Interviewer: A tryptophan sits among the helices of this site, with leucines and phenylalanines nearby. It belongs to a protein annotated as trypsin from an unclassified Cellvibrio, possibly a single domain.

The target sequence is: MGISTRCYWLAFAMLAGFIGWIIYQADTGEKIRLFLLVESFPLGDKLGHLWLYGALAFLLNLSLKLRKYHFHYLSIYRGSLFVLVFAIAEELSQQFFVTRTLDAGDLIADAIGIAIAEFLLRRKPAQE

The starting minibinder, 63 residues long, is: PPLFPFYPFFAVLAEVSPEAAEIIVDPTLNFLEMLVERAGGDPEELRFIDFMRRDIRRRLEAQ

Predicted starting complex, target first:
């Protein structure tokens, strides 16, 4: 159990670092070739958001041992909430120079990815 | 290499949710392979994709 948790944290850290590197390249204007190729496909940017943020939420939730917050009749894994908050913050940072509104398509893709991670983890009961 | 972070995620996914891994891993690797080929076909990146495909398939078959 403890060894598996360390593996989850390592996987999460690698993916988080990858995502941070992509964001840094986008902010500095010198995009890597793979990033530009993904953007050349229809909805490639949206699929990238969905896949990366969903995978990130999946790994963070495992790293946090599937702990949840409870709000009356709702529950959410803590990692899912943290990733969602990060996604909102990252999206707001991108919109400051263009408009004051969020890009709903990007955020919707992020939310869908997180929801998929929630679904997959809820179908597999936590094991000790 | 930029592709390495995919491998730990695939390995974890195969362990925790093998049904999801059977649906997600191959299409993701196919897309990554297409991207690498369009970017110049770096043989090391293509070999790593091939390694991931074989290793994850082996992990899923072992369950």

How do they meet?

Designer: Every structure and binding effect here is computed, not measured. The binder's first helix lies against target M14, F18, W51, F58 and L59. Its second hydrogen-bonds to that tryptophan, W51, through T28, and extends to target L34, L37 and F41.

Interviewer: Could the binder mutation F4E boost predicted binding?

Designer: No, it is predicted to reduce binding sharply. F4, in the first helix, rests on target M14, while the glutamate variant has no reliable placement. A charge probably makes a poor partner for that greasy methionine.

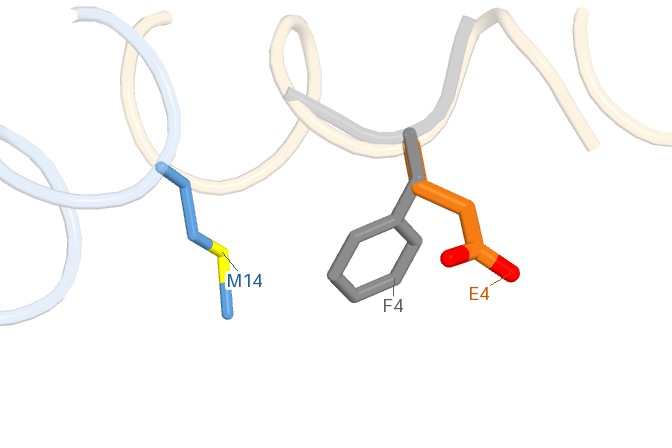
F4E near target M14, overlaid on the earlier pose, with the old side chain gray, the new one orange and target residues blue. Dashes in these pictures mark polar contacts in a single prediction; a bond that most other predictions lack is treated as absent in the text.

Interviewer: Determine whether binding rises after S17W.

Designer: No, predicted binding falls steeply. This loop serine only grazes target L120 and K124. With tryptophan, no convincing complex emerges, perhaps because the double ring is too bulky there.

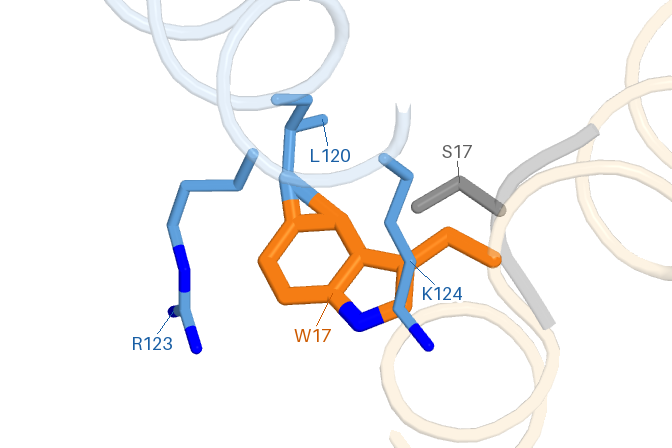
S17W with target L120, R123 and K124.

Interviewer: Does F6W+I24Y+L35F make this a weaker binder?

Designer: Yes, a much weaker one by prediction. Binder F6 contacts target F18 and W51, I24 brushes W51, and L35 sits against L34, L37, V38 and F41. All three grow, and the docking becomes uncertain. Crowding is plausible, but no single mutation can be blamed.

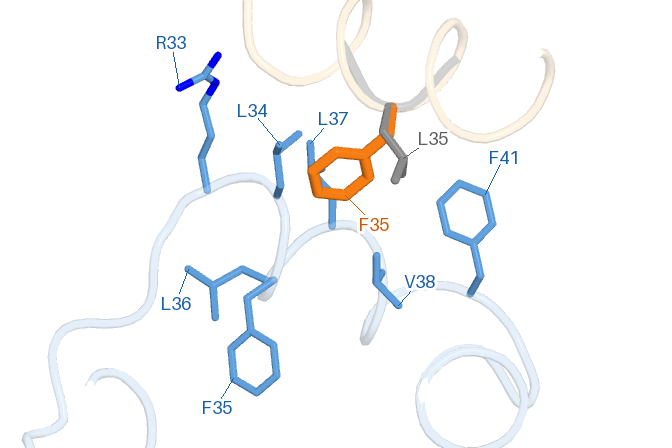
L35F overlaid on the earlier pose, near target L34, L37, V38 and F41.

Interviewer: Is the V16M+T28N variant predicted to bind more strongly?

Designer: No, it is predicted to bind far more weakly, with no trustworthy pose. Binder V16 nestles against target Y8, F58 and L62, and T28 both touches and hydrogen-bonds to W51. Methionine is longer than valine, and asparagine lacks threonine's methyl group; either could spoil the fit.

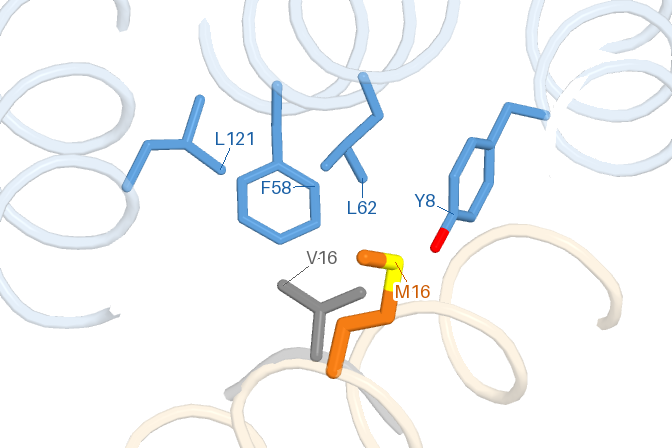
V16M overlaid on the earlier pose, near target Y8, F58 and L62.

Interviewer: Is V12F a gain-of-affinity mutation?

Designer: No, it greatly reduces predicted affinity. V12, on the first helix, fits against target Y8 and L59. Phenylalanine is hydrophobic too, yet the variant finds no dependable position, which suggests there is too little room for a ring.

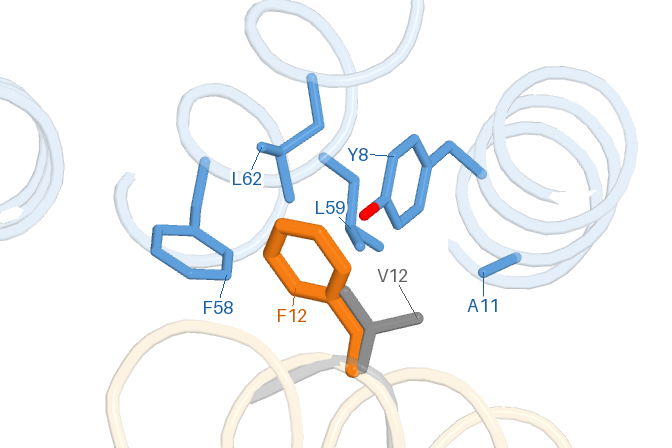
V12F overlaid on the earlier pose, near target Y8 and L59.

Interviewer: Would S17H make the binder better?

Designer: Probably, yes; it is predicted to improve on the start and becomes the current lead. Where serine hardly reaches, histidine lies against target L120 and K124 and hydrogen-bonds to the L120 backbone. A modest polar ring seems to fill space that cannot take tryptophan.

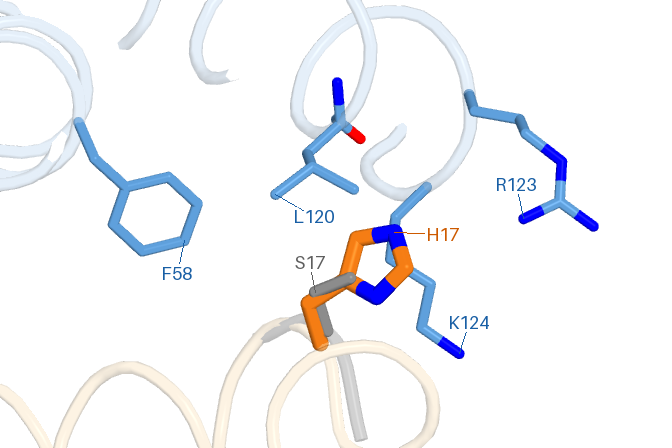
S17H with target F58, L120, R123 and K124.

Interviewer: Could P8A+E15D boost binding on top of that?

Designer: Yes, it is expected to, and both mutations join the current lead. In the first helix, A8 keeps proline's contact with target A11 but gives up M14, while D15 trades glutamate's contact with I3 for a light touch on Y8. Binder P2 now meets target F18, and P5 meets M14 and L15. The helix may settle differently, though neither mutation is tested alone.

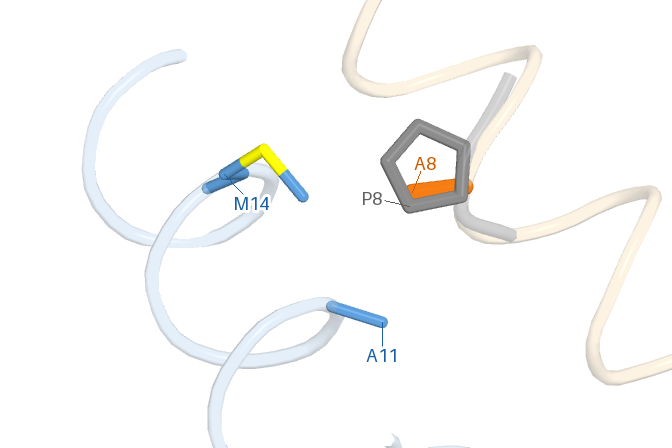
P8A with target A11 and M14.

Interviewer: Determine whether binding rises after A20E.

Designer: No, modelled binding falls a long way. This second-helix position keeps its contact with target L120 and adds a salt bridge to R123, and binder H17 gains target F58. But binder P2 loses F18, V16 loses K124, and T28 loses its hydrogen bond to W51. The new ion pair seems to come at the expense of the wider fit.

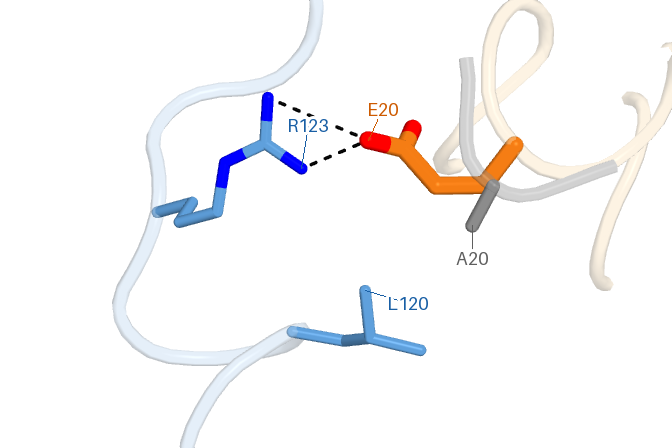
A20E with target L120 and R123.

Interviewer: Might P2M+F6L+R38L make it a weaker binder?

Designer: Yes, far weaker in the prediction, with no settled binding mode. In the current lead, binder P2 and F6 share target F18, F6 also meets W51, and R38 lies along L37 and F41. Losing the aromatic ring between F18 and W51 could matter, but the three effects cannot be separated.

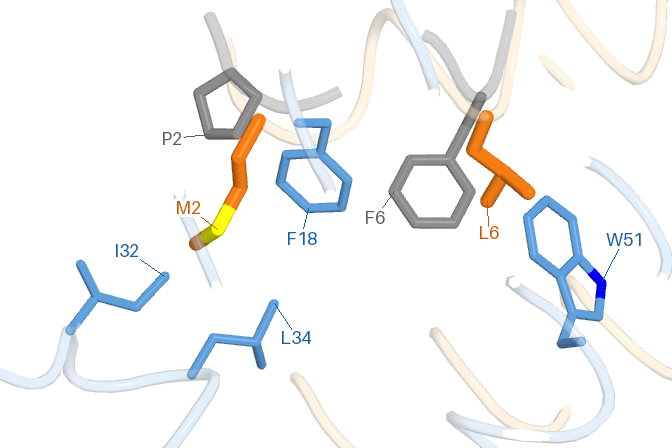
P2M and F6L with target F18, L34 and W51.

Interviewer: Is P2L+F10L+L35T predicted to bind more strongly?

Designer: No, as modelled it binds much more weakly. Binder L2 still reaches target F18, but L10 only skims W51, where phenylalanine made solid contact. Binder T35 scarcely reaches target L34 and L37 and loses V38. The smaller side chains probably leave both hydrophobic patches poorly covered.

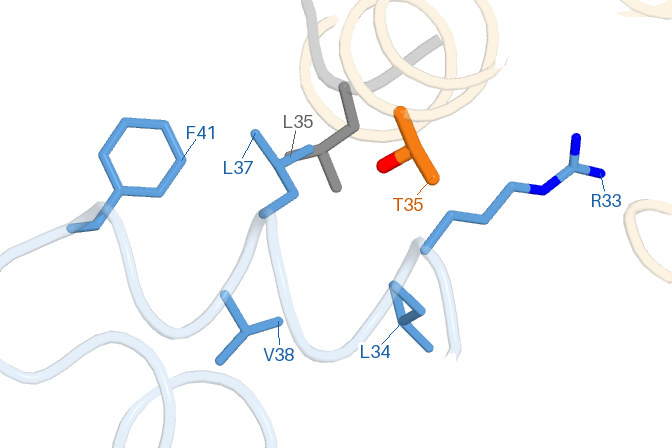
L35T with target L34, L37 and V38.

Interviewer: Is V12Y+I24M+R38M a gain-of-affinity combination?

Designer: No, computed affinity drops heavily, and the binder docks differently. Its Y12 abandons target Y8 and L59 for Y24 and D27, hydrogen-bonding to the latter. Binder M24 moves from the fringe of target W51 and L120 to A89, L92, S93 and F96, and M38 from L37 and F41 to F71. As with V12F, a ring at 12 may not fit the original site, though the methionines could contribute.

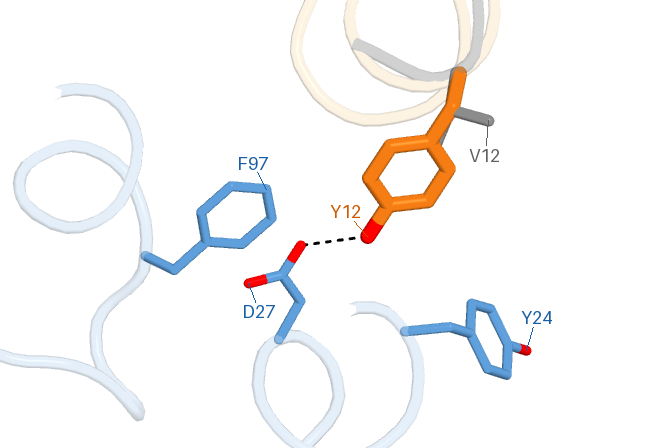
V12Y with target Y24, D27 and F97, the old binder overlaid on the new pose.

Interviewer: Would H17R+A20I+A39L make the binder better?

Designer: Probably not; the prediction looks worse. Binder R17 preserves the contact and backbone hydrogen bond with target L120, and I20 stays on L120. Binder L39 adds target L34, L37 and a backbone hydrogen bond to R33. Binder D15 gains target I3, while V16 loses K124. With more gained than lost, the contacts do not explain the decline.

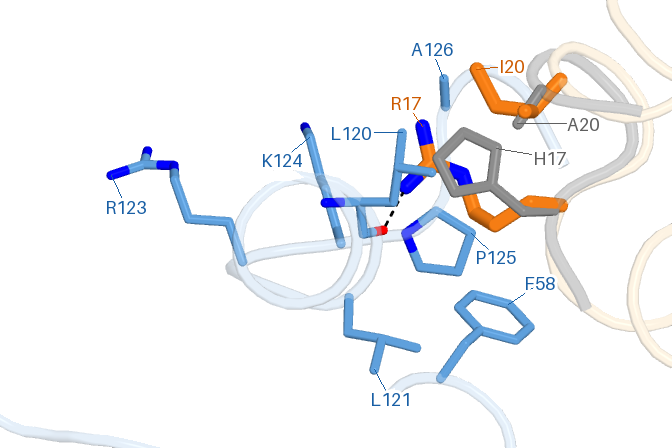
H17R and A20I with target L120, R123 and K124.

Interviewer: Could R38H boost binding?

Designer: No, it is expected to cut binding severely. In the second helix, arginine's long side chain spans target L37 and F41, whereas histidine reaches only L37. Leaving F41 less covered may be the cost.

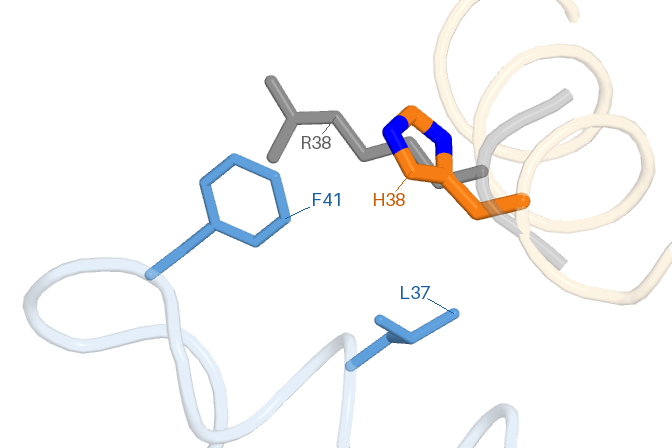
R38H with target L37 and F41.

Interviewer: Determine whether binding rises after M34R+R38H+A39Q.

Designer: Yes, predicted binding rises, and all three enter the current lead. Binder R34 takes over methionine's place on target F41, H38 turns from L37 and F41 to R33, and Q39 stays on R33. Binder F31 picks up target L34 and L37. That seems to outweigh the loss of P5's contact with target L15, F10's with W51, and H17's hydrogen bond. Since R38H does badly alone, its neighbours presumably change its setting, perhaps by reseating the second helix.

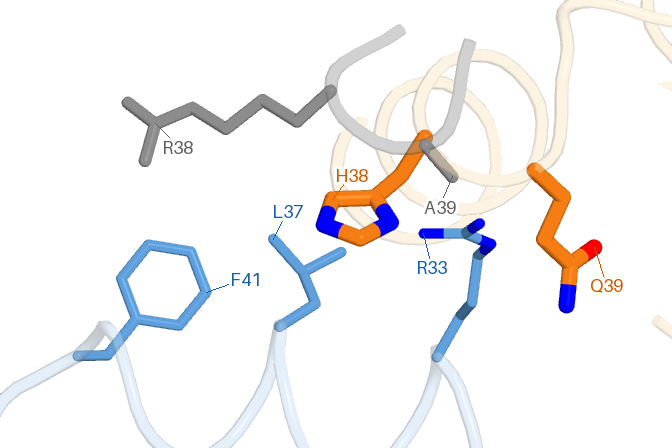
R38H and A39Q with target R33, L37 and F41.

Interviewer: Does F6Y+D15F make this a weaker binder?

Designer: Yes, it is expected to be far weaker, and its placement is unreliable. Binder F6 bridges target F18 and W51, while D15 now touches I3 and has a backbone hydrogen bond with Q127. An added hydroxyl in a hydrophobic spot or a bulky ring replacing aspartate could each be responsible.

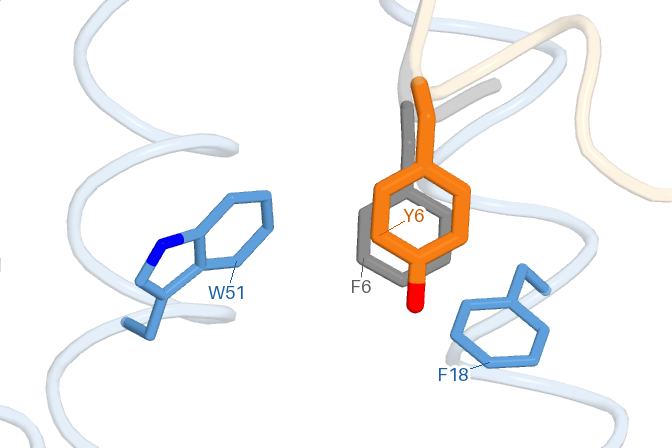
F6Y overlaid on the earlier pose, near target F18 and W51.

Interviewer: Is A20T+L35F predicted to bind more strongly?

Designer: No, it is predicted to bind more weakly. Binder T20 remains on target L120, and F35 adds R33 to leucine's contacts with L34 and L37. Binder F10 regains target W51, but Q39 loses R33. The ring may displace the glutamine, though threonine's share is unknown.

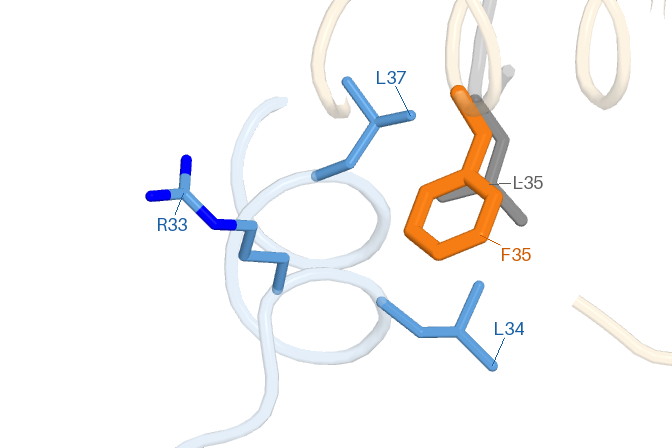
L35F with target R33, L34 and L37.

Interviewer: Which design comes out best overall?

Designer: The one carrying P8A+E15D+S17H+M34R+R38H+A39Q. It is predicted to bind far better than the start, with a confidently modelled interface.

Its sequence is: PPLFPFYAFFAVLADVHPEAAEIIVDPTLNFLERLVEHQGGDPEELRFIDFMRRDIRRRLEAQ

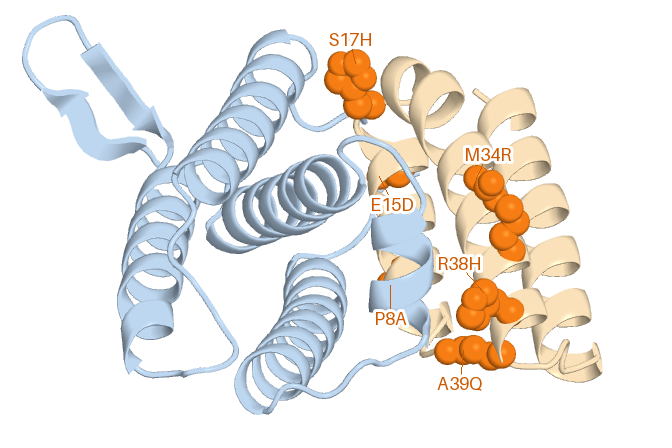
The final complex, with the target pale blue, the binder pale orange and side chains that differ from the start as orange spheres.

Interviewer: What does this target want from a binder?

Designer: The predictions favor a closely fitted hydrophobic first helix: binder F4 on target M14, F6 on F18 and W51, and F9, never mutated, across W51, A55, F58 and L59. Compact valines at 12 and 16 and leucine at 13 cover the patch around target Y8, F58, L59 and L62. In the second helix, they favor keeping T28 against target W51, with F31 and L35 on the L34 and L37 patch.

At the edges, they favor histidine at binder 17 and alanine at 20 beside target L120, A8 paired with D15, and R34, H38 and Q39 as a set facing target F41 and R33. They disfavor glutamate at 4 or 20, aromatic rings at 12, tryptophan at 17, and histidine at 38 on its own. Every variant replacing F6 or L35 also fares worse, though always alongside other mutations, so those two residues are safest kept.